# Changing a minibinder against single-stranded DNA-binding protein

## The surface under the binder

We begin with the patch of target that the binder covers. The target is single-stranded DNA-binding protein, which holds DNA strands while they are unpaired. The patch has two characters: strands rich in nonpolar and aromatic side chains, and beside them a helix edge that carries positive charge.

Target sequence: MSERIWNQRMLGMTFNAVDGRITIFRSTLEALGWPVYYRFLYNRQANQVAVQNCAAEDVGSHKTPKLNEGNSCEIKCKALVQMIYRDAHWNKSRTYRMEGKSIPGQKLVSFDLSTPFLVENGKALDESPTKPLCGENTSAAESSSALPIKRDSGAV

Starting binder, a minibinder of 86 residues: MEEKREKAYEIAKKEFEKLVPMTDKNMVLFELIIVFFFDYWDKKGRNLTDKELRKLLKKLFKKLKGAVVETENGWNYINLDKLEDQ

The predicted pose of the binder on its target:
Amino acid sequence: MSERIWNQRMLGMTFNAVDGRITIFRSTLEALGWPVYYRFLYNRQANQVAVQNCAAEDVGSHKTPKLNEGNSCEIKCKALVQMIYRDAHWNKSRTYRMEGKSIPGQKLVSFDLSTPFLVENGKALDESPTKPLCGENTSAAESSSALPIKRDSGAV
Amino acid sequence: MEEKREKAYEIAKKEFEKLVPMTDKNMVLFELIIVFFFDYWDKKGRNLTDKELRKLLKKLFKKLKGAVVETENGWNYINLDKLEDQ
Repeated sequence: MSERIWNQRMLGMTFNAVDGRITIFRSTLEALGWPVYYRFLYNRQANQVAVQNCAAEDVGSHKTPKLNEGNSCEIKCKALVQMIYRDAHWNKSRTYRMEGKSIPGQKLVSFDLSTPFLVENGKALDESPTKPLCGENTSAAESSSALPIKRDSGAV
Repeated sequence: MEEKREKAYEIAKKEFEKLVPMTDKNMVLFELIIVFFFDYWDKKGRNLTDKELRKLLKKLFKKLKGAVVETENGWNYINLDKLEDQ
């Protein structure tokens, strides 16, 4: 699957704890209106993170980096990534991706940390230590087929 | 090892709670501080005393206290500049 197709279909963001890396998909930036400046928001109680189009003078603003060859924006922030992995109880050796939801009235895309996809090169399946945690995981039968096993383990 | 880290976490949390109330914003700030707290401890190459741990927490608090800004609607802005490695 080409990165171009992914960026047009999924409002995506990927976290990697090994490198402290955040990857924001092109589609997410497009949905934000191609921000010159952006900032991160975190709602710990709702277990959500967001990226917001903002002004240069806004608190926490950063100039949006250029797209890389993979049509995504890469940001390095070890502290934010490791805090999220810790709060979400994610396996630090794994890469996780989330599908976001655009909230245009707030100029942001929000990502639910309770429903990540595993991004995987090997045969590892849904090894997230906290994925049964999201409440609906007590009814895991419904979420088991959706526990991106097909989407992550097969494809990645 | 895990016992020592859990004890250090508790010491840091209690010390943090003496500095500020544990609002949603301050809980986020604390968890960011904890990343730096354990990064420093791991690089030190020895166990820190309880007194050293409390001093470390206070130092990190002063350095990082502006990294999280509360907003309405339950979101907290994260100032990435404050979070860059030293």

On the target, the strand from Tyr38 to Asn43 runs through the middle of the patch, with Gln48 to Ala50 close by. Val59 to His62 form a loop at one side. The helical stretch offers Lys78, Ala79, Gln82, Met83 and Arg86, and Arg44 adds another positive charge.

The binder answers with two main elements. Its second helix, from Asp24 to Asp39, lies against the target's helix. Its strand, around Asn76 to Ile78, pairs with the target's strand through backbone hydrogen bonds, and Trp75 sits just before it.

Nothing here has been tested at the bench: structures and binding effects alike are a model's predictions. Whether any of these designs really binds is unknown.

In each round we make two changes to the parent, the best design so far. If the prediction improves, the result becomes the new parent; if not, the parent stays.

## Round 1: D24E and E31G

Both changes fall on the binder's second helix. Asp24 hydrogen-bonds to the target's Gln45 and rests against it. Glu31 forms salt bridges with the target's Arg44 and Arg86 and touches Met83, though it also sits near Asp87, a like charge. D24E keeps the charge on a longer side chain; E31G removes the side chain altogether.

The pair is predicted to be strongly damaging, so the parent stays. The model no longer settles on a way for the two proteins to dock, which leaves no new contacts to read. A likely reason is the loss of Glu31's negative charge opposite two arginines.

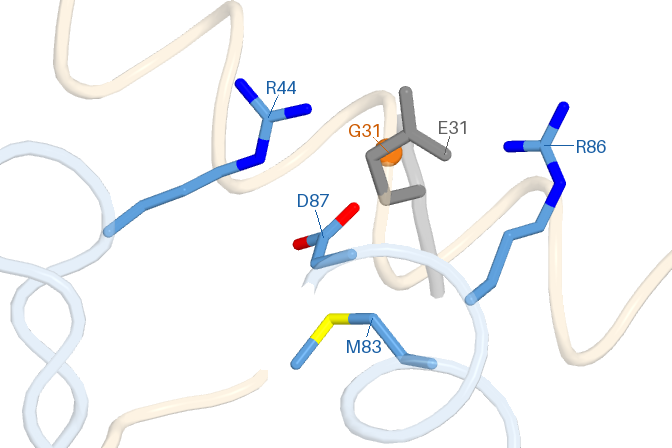
Close-up of E31G laid onto the parent's pose, with the old side chain in gray, the new one in orange, and the target's Arg44, Met83, Arg86 and Asp87 in blue. Dashes in these pictures mark polar contacts in a single prediction; only those that persist from model to model count as bonds in the text.

## Round 2: L32Y and N79L

Leu32, also on the second helix, lies against the target's Ala79 and Met83. Asn79, in a loop after the binder's strand, rests on the target's Gly60. L32Y brings in a larger, aromatic side chain with a hydroxyl, and N79L swaps a polar side chain for a nonpolar one.

Predicted affinity falls sharply, and the parent is kept. Again no dependable docking emerges. Tyrosine may simply be too big for the space leucine fills, but N79L changes at the same time and could share the blame.

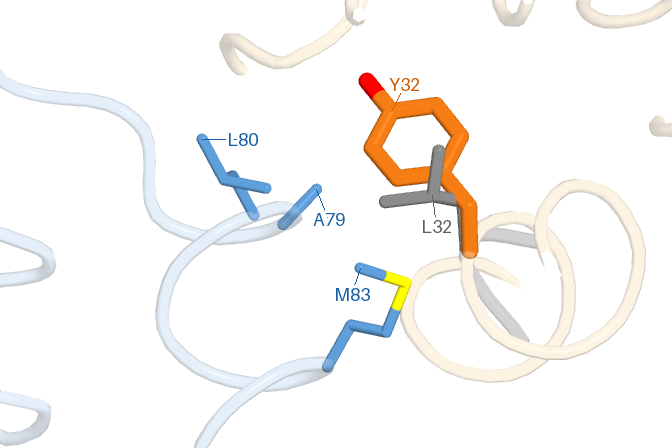
Close-up of L32Y laid onto the parent's pose, with the target's Ala79, Leu80 and Met83.

## Round 3: F36S and W75E

Phe36 is one helical turn beyond Leu32 and packs against the target's Ala79. Trp75 covers far more ground, meeting the target's Leu41, Tyr42, Asn43, Gln48, Val49, Ala50 and Ser110. F36S puts a small polar group in place of an aromatic ring, while W75E replaces another ring with a negative charge.

This combination is predicted to be severely damaging; the parent stands. The interface can't be placed with any certainty. Both changes give up nonpolar surface, and a charge beside Leu41 and Val49 is probably unwelcome, though the two effects can't be separated.

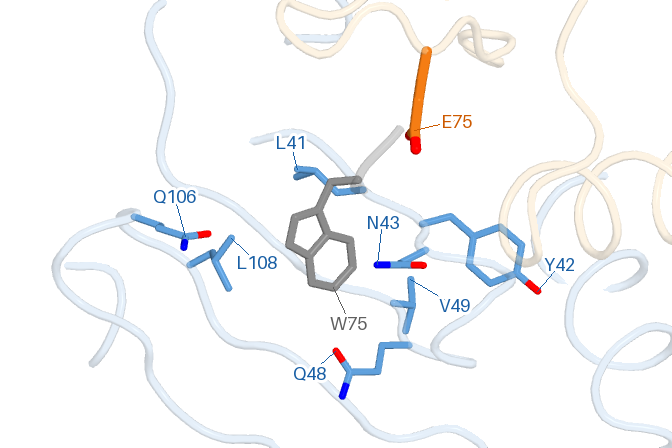
Close-up of W75E laid onto the parent's pose, with the target's Leu41, Tyr42, Asn43, Gln48, Val49, Gln106 and Leu108.

## Round 4: G74W and Y77E

Gly74, in the loop before the binder's strand, only grazes the target's Tyr42 and Asn43. Tyr77, on the strand, hydrogen-bonds to the target's Arg39 and packs on Arg39 and Leu41. G74W adds the bulkiest side chain where there was none, and Y77E exchanges a ring for a negative charge.

The parent survives this round too, since predicted affinity drops by a wide margin. The modelled complex loses its definition. Glutamate might have suited Arg39, yet it also faces nonpolar Leu41. The sudden bulk at position 74 is an equally plausible cause.

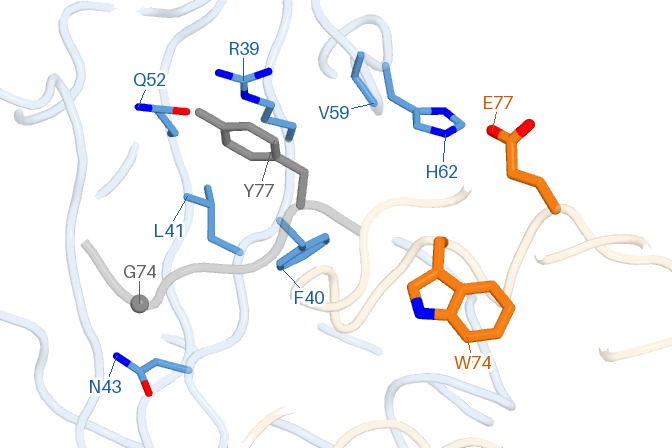
Close-up of G74W and Y77E laid onto the parent's pose, with the target's Arg39, Phe40, Leu41, Asn43, Gln52, Val59 and His62.

## Round 5: L32K and N79D

We return to two positions already visited. Leu32 still touches the target's Ala79 and Met83, and Asn79 still rests on Gly60. This time L32K introduces a positive charge and N79D a negative one.

The outcome is predicted to be strongly damaging, and the parent carries on unchanged. No reliable arrangement of the partners comes out of the model. Lysine's charge probably fits poorly against the nonpolar side chains of Ala79 and Met83, but N79D may also contribute.

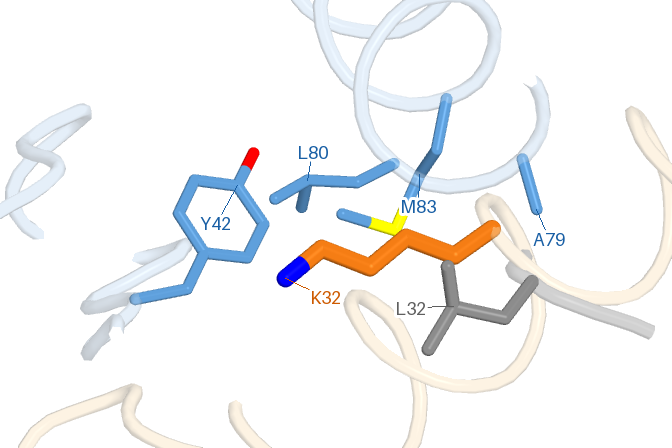
Close-up of L32K laid onto the parent's pose, with the target's Tyr42, Ala79, Leu80 and Met83.

## Round 6: V69I and I78V

These are gentler exchanges, each differing by one carbon. Val69, on the binder's first strand, packs on the target's Val59. Ile78, on the second strand, pairs through its backbone with the target's Phe40 and lays its side chain against Phe40 and Tyr42.

Small as they look, the changes bring a large predicted loss of affinity, and the parent remains. Ile69 keeps its contact with Val59. Val78 keeps the backbone hydrogen bond to Phe40 but loses the side-chain packing on Phe40 and Tyr42, presumably because valine is shorter. Those contacts alone hardly account for so large a fall.

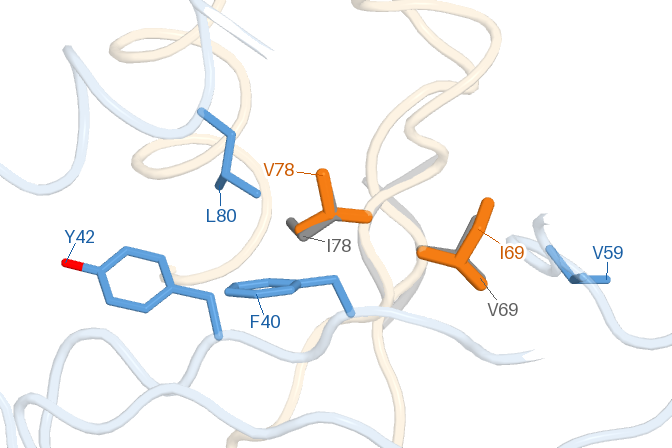
Close-up of V69I and I78V, with the target's Phe40, Tyr42, Val59 and Leu80.

## Round 7: E31L and L32Y

Here two neighbours on the second helix change together. Glu31 bridges the target's Arg44 and Arg86 and touches Met83, with Asp87 close by; Leu32 packs on Ala79 and Met83. E31L trades charge for a nonpolar side chain, and L32Y trades leucine for a larger ring.

Together they are predicted to be highly damaging, so we keep the parent. The docking can't be pinned down. One likely reason is that leucine offers the two arginines no opposite charge, but the contribution of L32Y stays hidden.

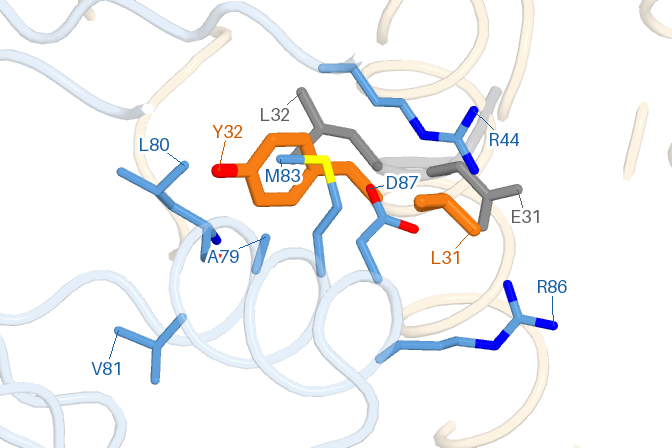
Close-up of E31L and L32Y laid onto the parent's pose, with the target's Arg44, Ala79, Leu80, Val81, Met83, Arg86 and Asp87.

## Round 8: Y9N and L80V

Tyr9, on the binder's first helix, packs on the target's Arg86. The binder's Leu80, on its last helix, reaches the target's Tyr38, Phe40, His62 and Cys77. Y9N swaps a ring for a small polar side chain, and L80V shortens a nonpolar one.

The pair is predicted to be damaging, clearly though not drastically, and the parent holds its place. Asn9 now hydrogen-bonds to Arg86, and the binder's Ile34 also comes to rest on that arginine. Against this, Val80 no longer reaches Tyr38, and the binder's Val28 loses Met83. The reduced nonpolar contact may outweigh the new hydrogen bond.

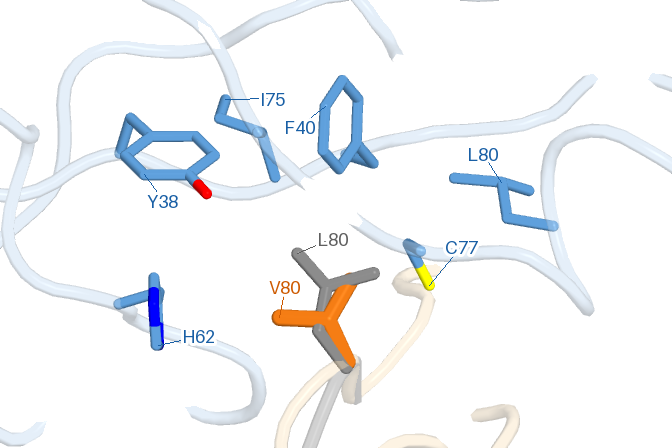
Close-up of L80V, with the target's Tyr38, Phe40, His62, Ile75, Cys77 and Leu80.

## Round 9: W75I and L83F

Trp75 spans the target's Leu41, Tyr42, Asn43, Gln48, Val49, Ala50 and Ser110. Leu83, on the binder's last helix, packs on the target's Cys77. W75I stays nonpolar but is much smaller and not aromatic; L83F goes the other way, towards a larger ring.

Predicted affinity falls steeply, leaving the parent in place. The model finds no settled complex. Isoleucine is probably too small to cover what tryptophan covers, although L83F could be partly responsible.

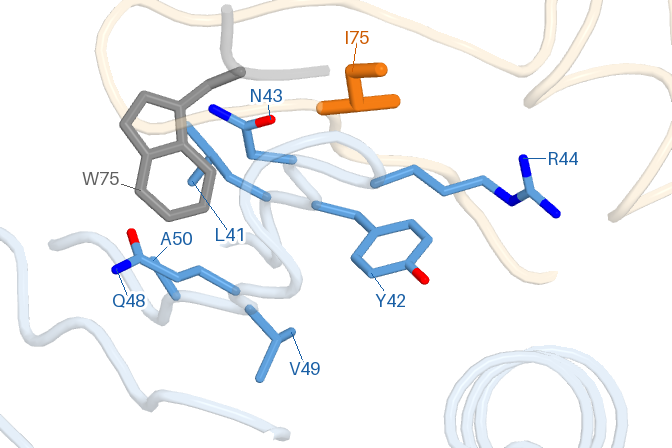
Close-up of W75I laid onto the parent's pose, with the target's Leu41, Tyr42, Asn43, Arg44, Gln48, Val49 and Ala50.

## Round 10: E31L and L83I

Glu31, with its salt bridges to the target's Arg44 and Arg86, becomes leucine again, now alongside a different partner. Leu83, which packs on Cys77, becomes isoleucine, a side chain of the same size but another shape.

The prediction is strongly damaging, and the parent stays. This time there is a pose to read, though it has shifted. Leu31 has no lasting contact with the target, while Ile83 packs on Phe40, His62, Ile75 and Cys77. The binder's Val20 and Phe61 gain Val59, and its Asn73 gains Gln106, but Asp24 lets go of Gln45 and Val28 of Tyr42. The lost charge pairing at position 31 may matter more than the added packing.

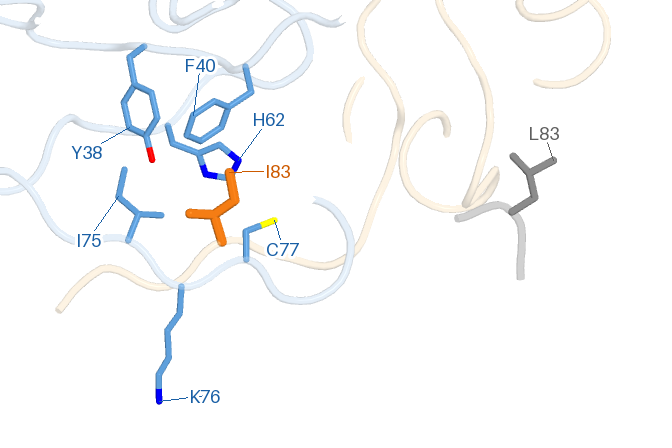
Close-up of L83I, with the old binder laid onto the new pose and the target's Tyr38, Phe40, His62, Ile75, Lys76 and Cys77.

## Round 11: Y77F and I78N

Both changes sit on the binder's second strand. Tyr77 hydrogen-bonds to the target's Arg39 and packs on Arg39 and Leu41. Ile78 pairs with Phe40 through its backbone and packs on Phe40 and Tyr42. Y77F removes only a hydroxyl; I78N puts a polar side chain where a nonpolar one was.

A large drop in predicted affinity follows, and the parent is retained. No trustworthy docking is left to examine. Polar asparagine probably makes a poor replacement against Phe40 and Tyr42, but the round can't show what Y77F does alone.

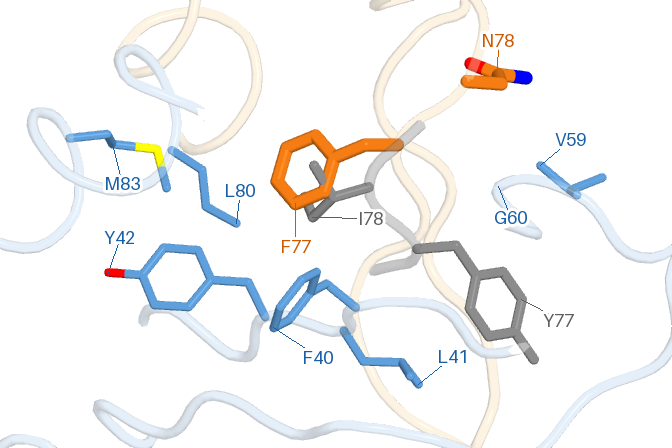
Close-up of Y77F and I78N laid onto the parent's pose, with the target's Phe40, Leu41, Tyr42, Val59, Gly60, Leu80 and Met83.

## Round 12: N76F and Y77I

We stay on that strand. Asn76 pairs with the target's Tyr42, backbone to backbone. Tyr77 contributes its hydrogen bond to Arg39 and its packing on Arg39 and Leu41. N76F brings in an aromatic ring, and Y77I replaces one with a branched nonpolar side chain.

The pair is predicted to be advantageous, and this design becomes the new parent. Phe76 keeps the backbone pairing. Ile77 loses the hydrogen bond but still packs on Arg39 and Leu41. The backbone of the binder's Asn73 now hydrogen-bonds to Asn43, while Glu31 loses its salt bridge with Arg86. These mixed contacts don't clearly explain the gain, nor say which change deserves credit.

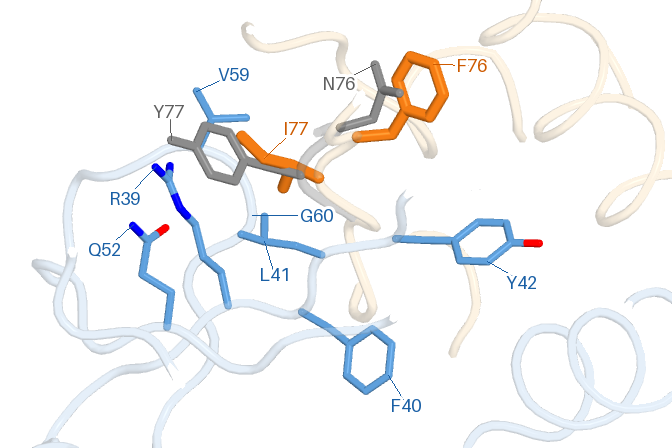
Close-up of N76F and Y77I, with the target's Arg39, Phe40, Leu41, Tyr42, Gln52, Val59 and Gly60.

## Round 13: I78A and E84M

In the new parent, Ile78 keeps its backbone pairing with the target's Phe40 and packs on Phe40, Tyr42 and Leu80. Glu84, on the binder's last helix, merely brushes His62. I78A cuts the side chain down to a single carbon, and E84M exchanges a charge for a nonpolar chain.

The result is predicted to be damaging, and the parent stays. The pose is a different one: Ala78 packs on Arg39 instead, and Met84 finds no lasting contact. Alanine is likely too small to replace isoleucine's packing.

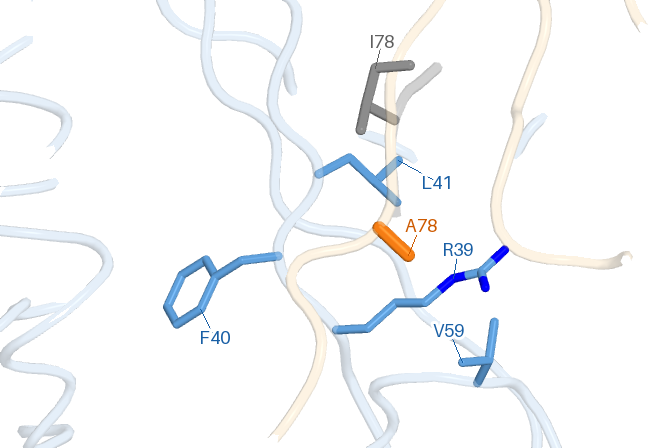
Close-up of I78A, with the old binder laid onto the new pose and the target's Arg39, Phe40, Leu41 and Val59.

## Round 14: D24E and E31G

This is the pair from round 1, now in a different parent. Asp24 here forms a salt bridge with the target's Arg44 and packs on Gln45. Glu31 no longer bridges either arginine; it touches Met83 and remains near the like charge of Asp87.

In this setting the same two changes are predicted to be advantageous, and they are carried into a new parent. Glu24 holds the salt bridge with Arg44, and Gly31 just grazes Met83. The binder's Met27 gains Arg44 and its Leu83 gains Ala79, while Asn73 loses its hydrogen bond to Asn43, Ile78 its packing on Phe40, and Leu80 its touch on Tyr38. Perhaps Glu31, having lost its salt bridges, had become more burden than help beside Asp87.

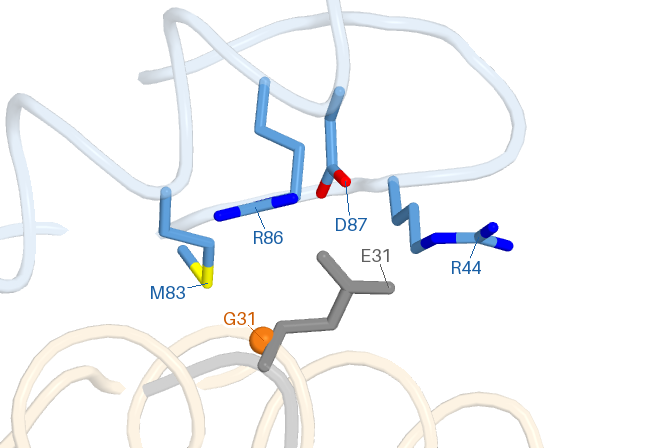
Close-up of E31G, with the target's Arg44, Met83, Arg86 and Asp87.

## Round 15: D39A and F76R

Asp39, near the end of the second helix, forms a salt bridge with the target's Lys78. Phe76 pairs through its backbone with Tyr42. D39A removes a negative charge, and F76R replaces a ring with a positive one.

Predicted affinity collapses, and the parent remains. The partners have no clear arrangement. Losing the charge opposite Lys78 is a reasonable suspect, but F76R may be just as much to blame.

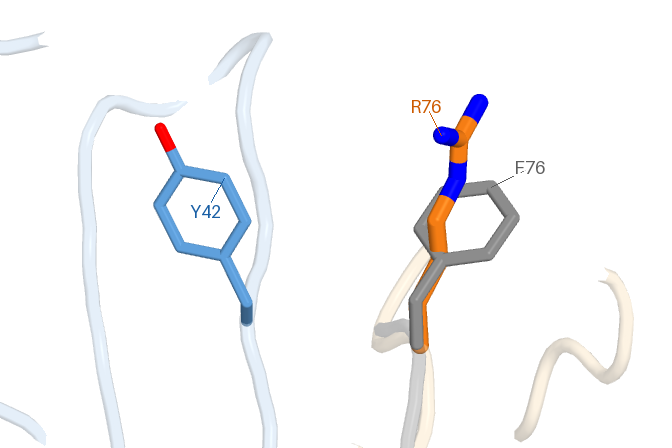
Close-up of F76R, with the target's Tyr42.

## Round 16: W75Y and I78V

Trp75 still covers the target's Leu41, Tyr42, Asn43, Gln48, Val49, Ala50 and Ser110. Ile78 pairs with Phe40 and packs on Tyr42 and Leu80. W75Y keeps an aromatic ring but a smaller one, and I78V trims one carbon.

The two are predicted to be strongly damaging, so the parent is unchanged. The binder takes up a different pose, in which Tyr75 scarcely meets Asn43 and Val78 packs on Leu41 and Val59. Tyrosine's smaller size may leave the tryptophan site poorly filled.

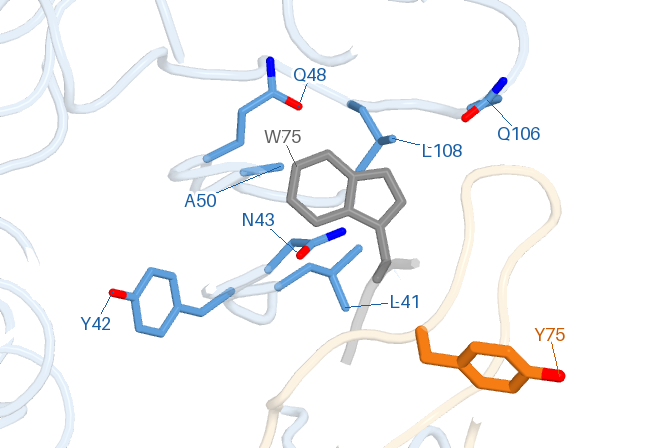
Close-up of W75Y, with the target's Leu41, Tyr42, Asn43, Gln48, Ala50, Gln106 and Leu108.

## Round 17: M1S and V35S

Met1, at the binder's start, has no lasting contact with the target. Val35, on the second helix, packs on the target's Ala79 and Gln82. Both become serine, small and polar.

The pair is predicted to be advantageous, and it gives us a new parent. Ser1 remains out of contact. Ser35 still packs on Ala79 and Gln82 and adds a hydrogen bond to Gln82, a polar partner that plausibly suits serine. The binder's Leu80 regains Tyr38, and its Gln86 packs on Lys78 and hydrogen-bonds to the backbone of Ala79. Trp75 loses Ser110 and Leu83 loses Ala79. M1S could still contribute in a way the contacts don't show.

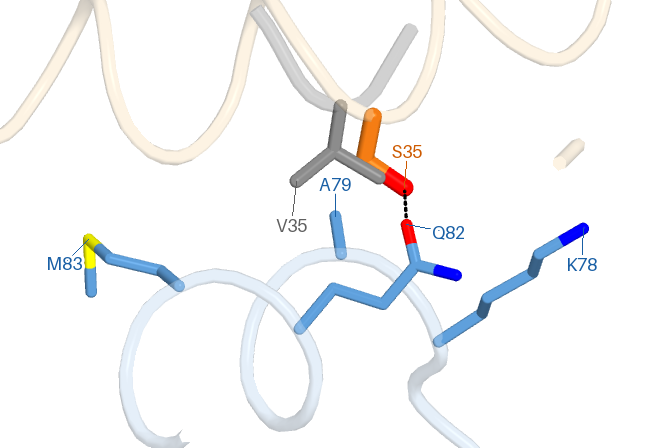
Close-up of V35S, with the target's Lys78, Ala79, Gln82 and Met83.

## Round 18: F76M and I77Y

Phe76 keeps its backbone pairing with the target's Tyr42. Ile77 packs on Arg39, Leu41 and Val59. F76M swaps the ring for a flexible nonpolar chain, and I77Y brings back the tyrosine of the starting design.

The prediction is strongly damaging, and the parent stands. The modelled docking falls apart. The contacts don't tell us why: tyrosine was accommodated at position 77 in the starting design, so its size alone is not a sufficient answer.

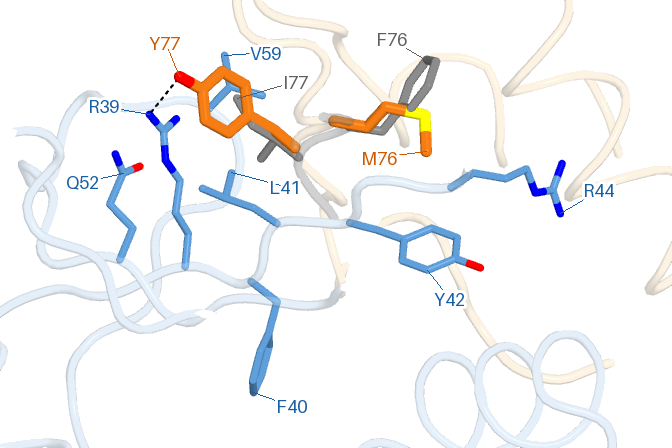
Close-up of F76M and I77Y, with the target's Arg39, Phe40, Leu41, Tyr42, Arg44, Gln52 and Val59.

## The best design, and what this target wants

The overall best is the design from round 17, which carries M1S, D24E, E31G, V35S, N76F and Y77I. Its predicted affinity is far above that of the start.

Final binder sequence: SEEKREKAYEIAKKEFEKLVPMTEKNMVLFGLIISFFFDYWDKKGRNLTDKELRKLLKKLFKKLKGAVVETENGWFIINLDKLEDQ

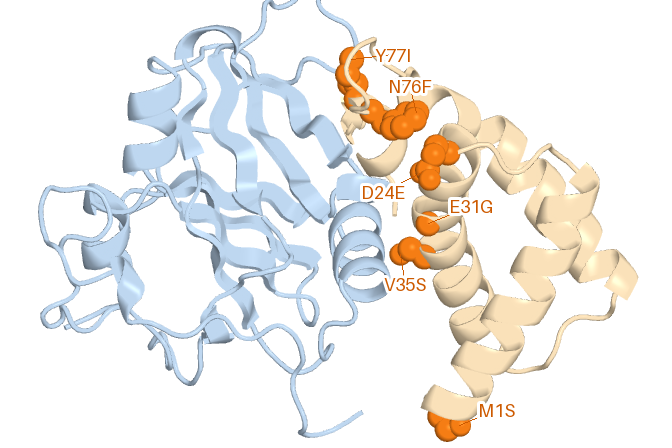
The whole final complex, with the target in pale blue, the binder in pale orange, and the side chains that differ from the start as orange spheres.

The predictions favor a binder that meets this target's strand with a nonpolar, well-filled edge. Trp75 is the clearest anchor: glutamate, isoleucine and tyrosine there all come in strongly damaging pairs. Ile78 is similar, with valine, alanine and asparagine all in losing company. Position 76 pairs through its backbone, and phenylalanine is the favored side chain so far. At position 77, isoleucine does well beside Phe76, but the value of either residue alone is unknown.

Against the target's helix, the predictions favor leucine at position 32, where tyrosine and lysine both accompany large losses. They also favor keeping Phe36 on Ala79 and Leu83 on Cys77. Serine at position 35 appears to suit Gln82, so a polar side chain can belong here when it has a polar partner.

Charge should be placed with care. Acidic residues at positions 24 and 39 face Arg44 and Lys78, and both are worth keeping. Position 31 teaches caution: glycine there is part of a damaging pair in one parent and an advantageous pair in another, after the glutamate's salt bridges have gone. A change is best judged in the design that will carry it.

What to avoid, then, is a charge set against nonpolar target side chains, a shortened side chain where packing is broad, and new bulk at Gly74. Every one of these lessons comes from paired changes, so each remains an expectation until the changes are tried singly.